Student: The target is the valyl-tRNA synthetase tRNA-binding arm domain-containing protein from Phocaeicola vulgatus.

Its sequence is: MTGYINRQNENLLDNIIDRIEYFKGFISKIEEKLKNDSFINKAPESIIKREKQKLEDSKSQLLLLQEKMRTITNE

The starting minibinder is: DELVEEIISLIKWIIQLIIILIKLIRALRRRASESGSGSEAARRVRRLARRLIKLIRDAAEELRRLLRKAARSQ

Predicted complex (target, then binder):
């Protein structure tokens, strides 16, 4: 529809990018921990399960943010 | 199958980011026309475009990684 992004959508985009970068960093840290053999072999199963849950929740948040960004590109 | 879906999803994401970048470039040209290229409004849009370019670059790097992984599996 519009060929431009208005000022309100500029602020929204800036916020969405902040949140995307936050969750990408958080996911990267969790994935690194889960690939670490020392952690996997030594940590209690409950702690490993908690890290995996955090990973899934964070990935879900990224998908929601991507969908929210899609609304900015709608016409 | 899972890897292929991941690749397709990432390509769609990159295309979406490029579309937004094009809209930002148009917004930058409008702000520069209205207020001058050195104005606060133009600088804000330029900064936002740089952020989007970084996201595109990061996604392209991840896509390259996935494509190399797929090639080793073939």
């Amino acid at each position: 529809m519009t060929g431009y992004i208005n000022r309100q959508n500029e602020n929204l985009l800036d916020n969405i990018i902040d949140r995307i970068e936050y969750f990408k960093g958080f996911i990267s840290k969790i994935e690194e921990k889960l690939k670490n053999d020392s952690f996997i072999n030594k940590a209690p199963e409950s702690i490993i399960k908690r890290e995996k849950q955090k990973l899934e929740d964070s990935k879900s948040q990224l998908l929601l943010l991507q969908e929210k960004m899609r609304t900015i590109t709608n016409e | 199958d899972e890897l292929v879906e991941e690749i397709i999803s990432l390509i769609k994401w990159i295309i979406q980011l490029i579309i937004i970048l094009i809209k930002l470039i148009r917004a930058l040209r409008r702000r520069a026309s209205e207020s001058g290229s050195g104005s606060e409004a133009a600088r804000r849009v330029r900064r936002l475009a740089r952020r989007l370019i970084k996201l595109i670059r990061d996604a392209a790097e991840e896509l390259r990684r996935l494509l190399r992984k797929a090639a080793r599996s073939q």

All structures and binding changes here are a model's predictions, not measurements.

I'm worried that I20L with K23I in the binder might wreck binding. Should I be?

Tutor: Yes, predicted binding is far worse, so the start remains our baseline. Binder I20 rests against target L13, M69 and T73, while binder K23 touches target I5 and hydrogen-bonds to the T73 backbone. The mutant can't be placed reliably, so its contacts can't tell us why it suffers.

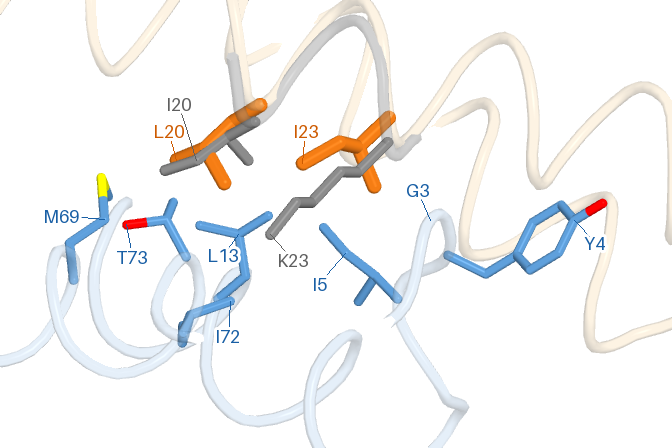
I20L and K23I overlaid on the baseline pose near target I5, L13, M69 and T73, with old side chains gray, new ones orange and target residues blue. Here and below, any dashes link polar atoms that lie close in one sampled model; the discussion ignores those that don't recur across predictions.

Student: Are V45S and A59G tolerated without loss of affinity?

Tutor: Yes, predicted affinity even improves, and both carry forward. Binder V45 only grazes target E10, whereas serine's hydroxyl hydrogen-bonds to that carboxylate. Binder position 59 makes no lasting contact either way. The new bond plausibly helps, though the swaps come together and nearby packing also shifts.

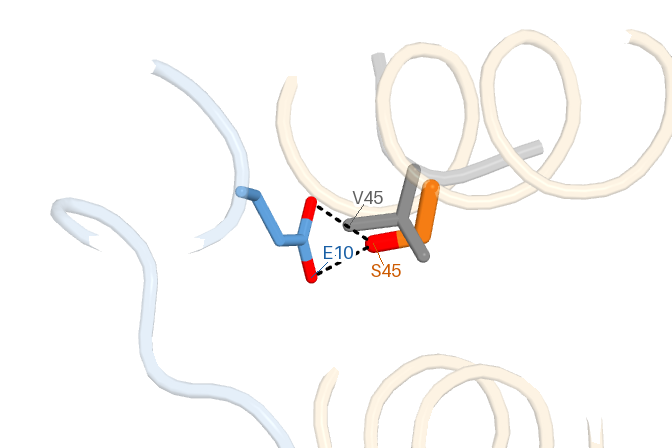
V45S beside target E10.

Student: Is binding impaired by S45N with D58T?

Tutor: Yes, severely in the model, so the baseline stands. Asparagine keeps the hydrogen bond to target E10, but neutral threonine gives up binder D58's salt bridge to target K24. That lost charge pair is the likelier cause, although binder L24 also leaves target E10.

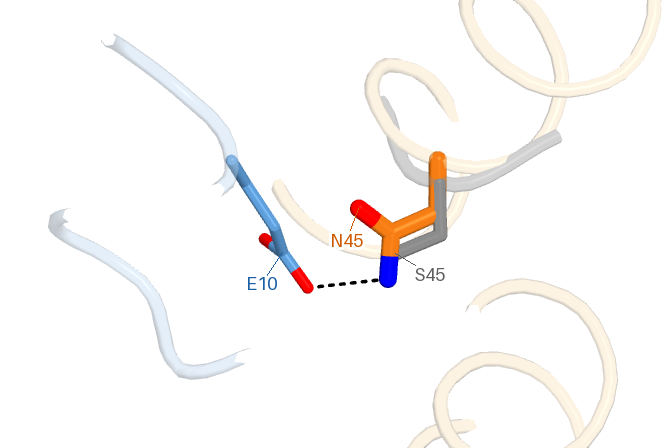
S45N beside target E10.

Student: How do Q16T, A27G, A41S and L52V alter the interaction?

Tutor: They are predicted to enhance it, and all four join the baseline. Threonine stays against target R70 but drops glutamine's hydrogen bond to the Q66 backbone. The smaller binder G27 and V52 now just skim target Y4 and I17, respectively, and position 41 still only brushes target R7. Meanwhile, binder I19 gains target T73, and binder I20 gains target I5 and L13. Perhaps trimming side chains lets the first helix settle closer.

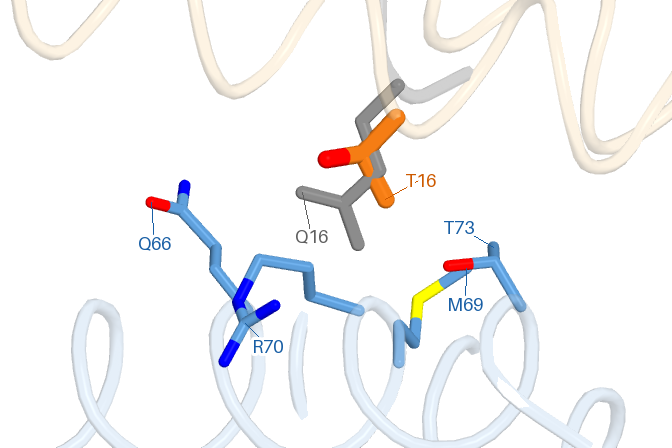
Q16T near target Q66, M69, R70 and T73.

Student: Is I19L with R26N an upgrade?

Tutor: More of a predicted sidegrade, and it isn't kept. Leucine loses isoleucine's contact with target T73. Asparagine packs less on target G3 than arginine but preserves the hydrogen bond to its backbone, suggesting that a shorter polar group suffices there.

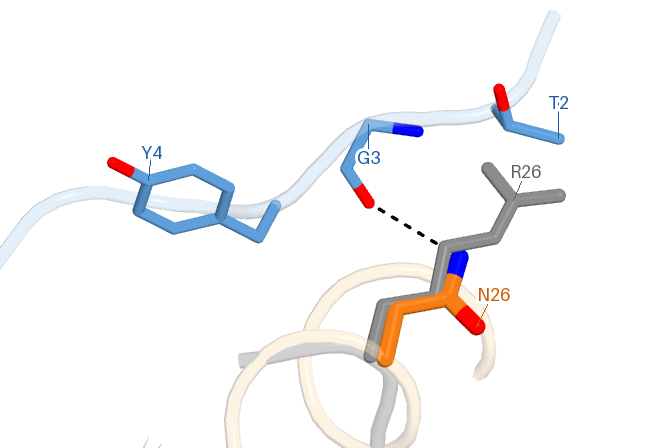
R26N near target T2, G3 and Y4.

Student: Would I22T with R51K help or hurt?

Tutor: Neither, really: modelled binding is about the same, and the baseline stays. Binder position 22 has no stable contact before or after. Lysine loses arginine's bond to the target D14 backbone but keeps the salt bridges to D14 and D18 and the packing on I17. A positive charge on a long side chain seems to be what counts.

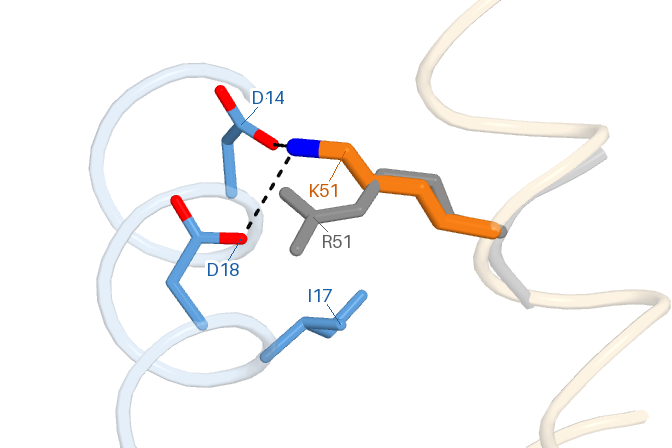
R51K facing target D14, I17 and D18.

Student: Should I worry that L24F with L55A might ruin binding?

Tutor: Yes, it is predicted to worsen sharply, so neither stays. Phenylalanine touches target I5 and E10 just as leucine does, but alanine no longer reaches target I17. Binder D58's salt bridge to target K24 also disappears. Lost hydrophobic cover may be responsible, though the bulkier ring could contribute.

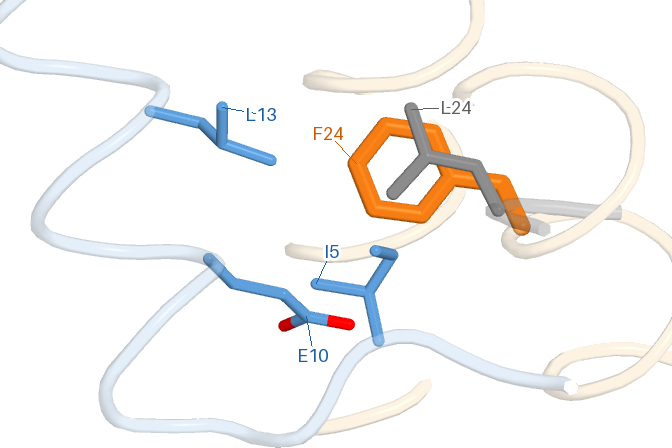
L24F near target I5, E10 and L13.

Student: Can the binder take T16D, L24N, S41Q and L55M without losing affinity?

Tutor: No, expected affinity falls steeply, and the mutant is set aside. In the baseline, binder T16 meets target R70, L24 meets target I5 and E10, S41 grazes target R7, and L55 covers target I17. The mutant has no trustworthy pose. Putting polar asparagine against target I5 may be costly, but that is a guess.

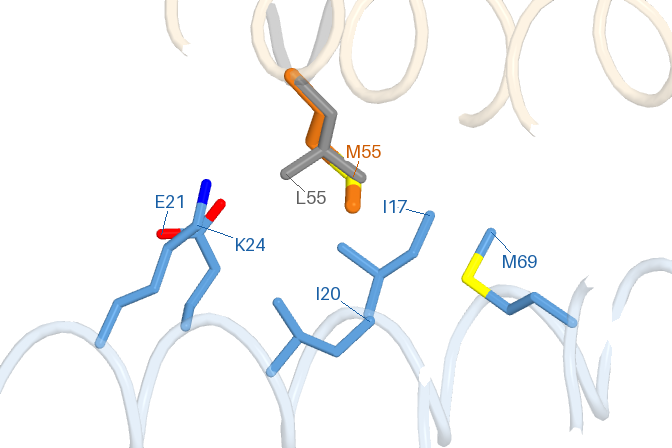
L55M overlaid on the baseline pose near target I17, I20, E21 and K24.

Student: Do L17I, R26E, S45D and R47A impair binding?

Tutor: Yes, predicted binding weakens, so none is kept. Aspartate replaces serine's hydrogen bond to target E10 with a nearby like charge, a plausible penalty. Binder position 26 trades target G3 for Y4, position 17 loses a faint touch on target M69, and position 47 has no steady partner in either design.

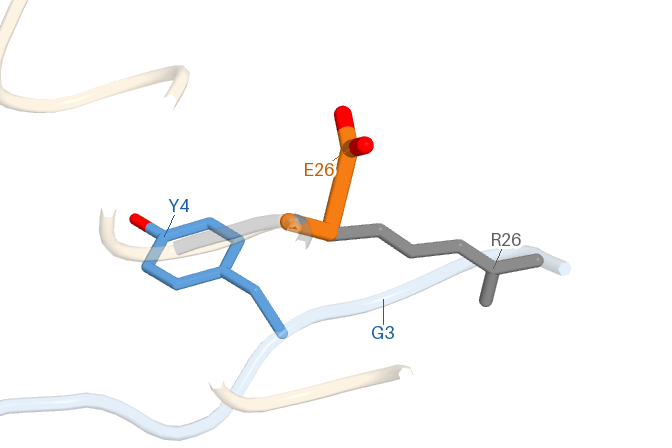
R26E near target G3 and Y4.

Student: What do R30Y, R31Q, R47F and R51E do to the interaction?

Tutor: They greatly diminish it in the prediction, and the baseline holds. Binder R47 has no regular partner, but R30 bonds to target Y4, R31 pairs with target E10, and R51 pairs with target D14 and D18. No dependable pose emerges for the mutant. Removing four arginines and adding a glutamate probably suits this acidic surface poorly.

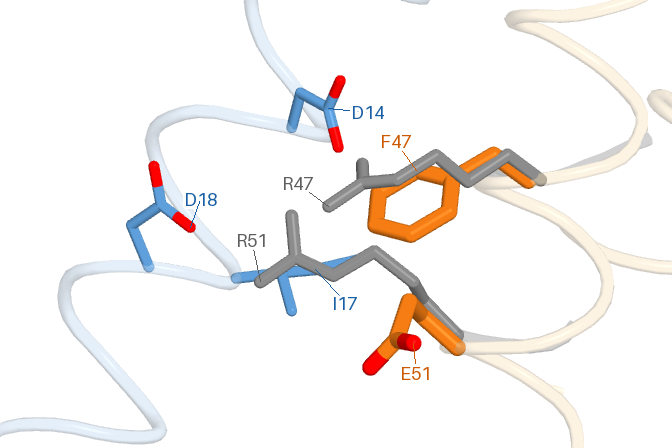
R51E and R47F overlaid on the baseline pose near target D14, I17 and D18.

Student: Is R30I with L48W an upgrade?

Tutor: No, a large predicted downgrade, and both are dropped. Isoleucine loses arginine's hydrogen bond and packing with target Y4. Binder L48 sits among target E10, L13 and D14; tryptophan keeps E10 and hydrogen-bonds to D14 but loses L13. The first helix sheds other contacts too, so the big ring may disturb the fit.

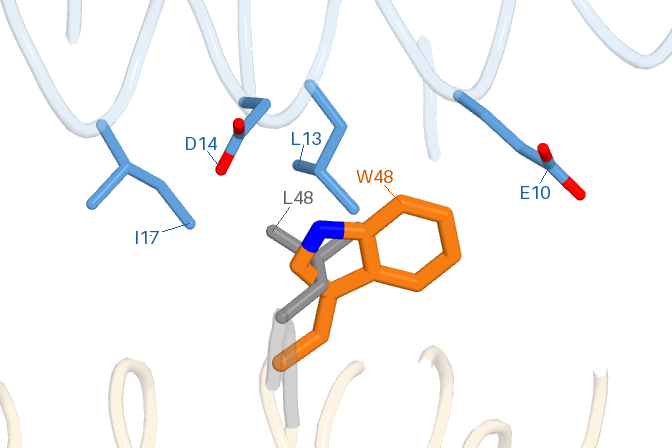
L48W among target E10, L13, D14 and I17.

Student: Would W13S with G27D help or hurt?

Tutor: Hurt, badly, by the model's estimate, so the baseline is unchanged. Binder W13 spans target I20, Q66 and M69, while little serine reaches only Q66. Aspartate replaces a glycine that skims target Y4 and brings negative charge near target E10. Lost packing and repulsion could both matter.

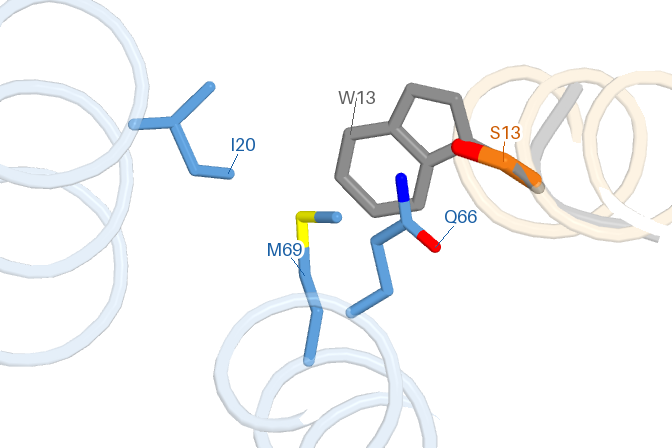
W13S facing target I20, Q66 and M69.

Student: I'm worried R31Y with R51L might spoil binding. Should I be?

Tutor: Yes, computed binding is much poorer, and neither carries forward. These arginines form salt bridges with target E10, D14 and D18, which neutral replacements cannot do. That may explain the loss, but the mutant's placement is too uncertain to show new contacts.

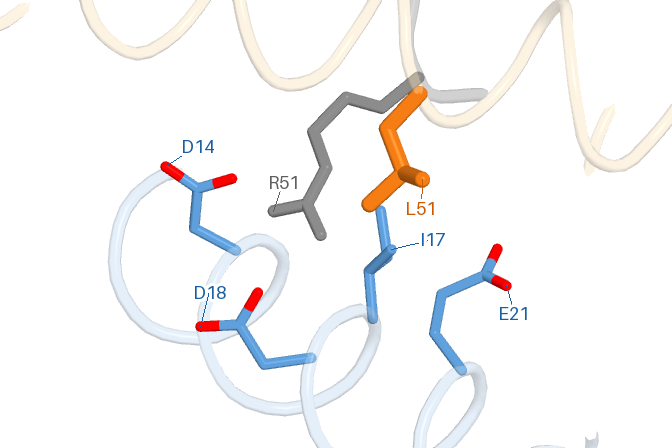
R51L overlaid on the baseline pose near target D14, I17, D18 and E21.

Student: Are G27W and L48H tolerated without loss of affinity?

Tutor: No, predicted affinity drops heavily, so we keep the baseline. Histidine retains leucine's contacts with target E10, L13 and D14 and adds a hydrogen bond to D14. Tryptophan finds no lasting partner where glycine brushes target Y4. These local contacts don't explain the drop, though binder I20 and K23 both leave target I5, hinting at a shifted helix.

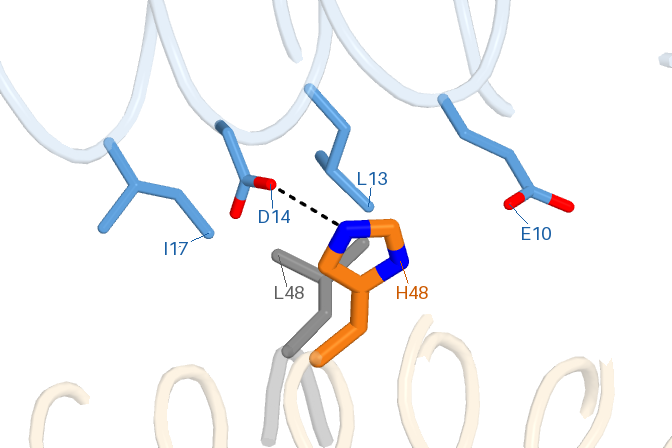
L48H among target E10, L13, D14 and I17.

Student: Is binding impaired by I20T with R31L?

Tutor: Not at all; it is predicted to improve, making this the baseline. Threonine gives up isoleucine's packing on target I5 and L13, keeps M69 and hydrogen-bonds to T73. Binder T16 and L17 also settle against target M69. Leucine makes no stable contact, removing both arginine's salt bridge to target E10 and its like-charge encounter with target R7. The new bond, relieved repulsion or both could account for the gain.

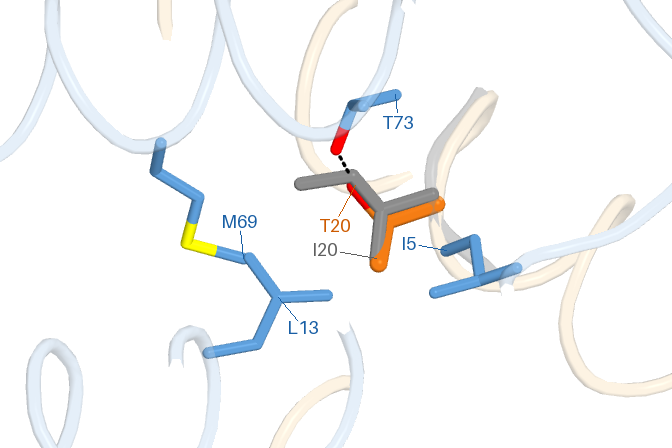
I20T near target I5, L13, M69 and T73.

Student: How do K23N and R30I alter the interaction?

Tutor: They diminish it in the model and aren't adopted. Asparagine keeps target I5 and the bond to the T73 backbone, but exchanges lysine's contacts with target T2 and Y4 for G3. Isoleucine touches target Y4 without arginine's hydrogen bond. Both swaps may loosen the hold on that loop.

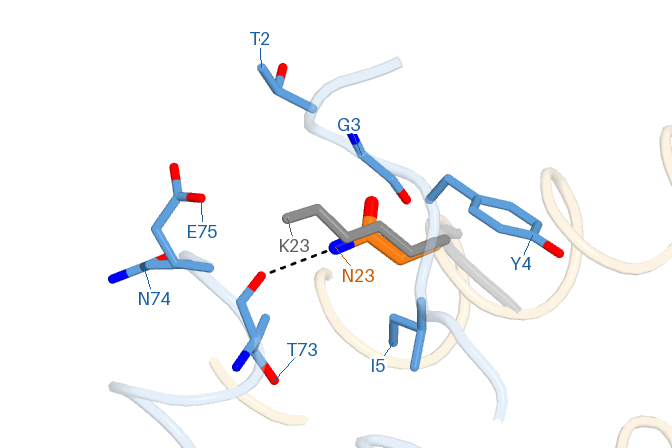
K23N near target T2, G3, Y4, I5 and T73.

Student: Which design comes out best overall?

Tutor: The one carrying Q16T, I20T, A27G, R31L, A41S, V45S, L52V and A59G. It is predicted to bind far better than the start, with a confidently modelled interface.

Its sequence is: DELVEEIISLIKWIITLIITLIKLIRGLRRLASESGSGSESARRSRRLARRVIKLIRDGAEELRRLLRKAARSQ

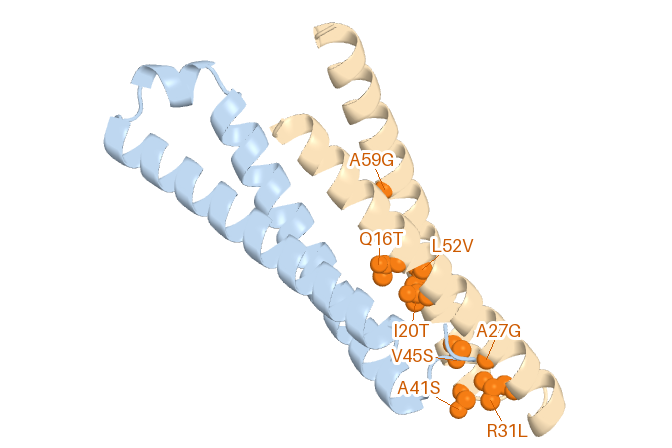
The final complex, with the target pale blue, the binder pale orange and side chains that differ from the start as orange spheres.

Student: So what does this target want from a binder?

Tutor: The predictions favor hydrophobic packing bordered by well-matched polar groups. On the binder's first helix, that means a large aromatic at 13 against target I20, Q66 and M69, compact threonines at 16 and 20 near target M69, and leucine at 24 against target I5. Long, hydrogen-bonding side chains at 23 and 30 hold the target's Y4 loop.

On the second helix, they favor a small hydrogen-bond donor at 45 for target E10, leucines at 48 and 55 along the target helix, a positive charge at 51 for target D14 and D18, and an acid at 58 for target K24.

They disfavor acids at binder positions 27, 45 and 51, rings at 48, and small side chains at 13 or 55. Since every mutant combines swaps, each of these single-position preferences remains an inference.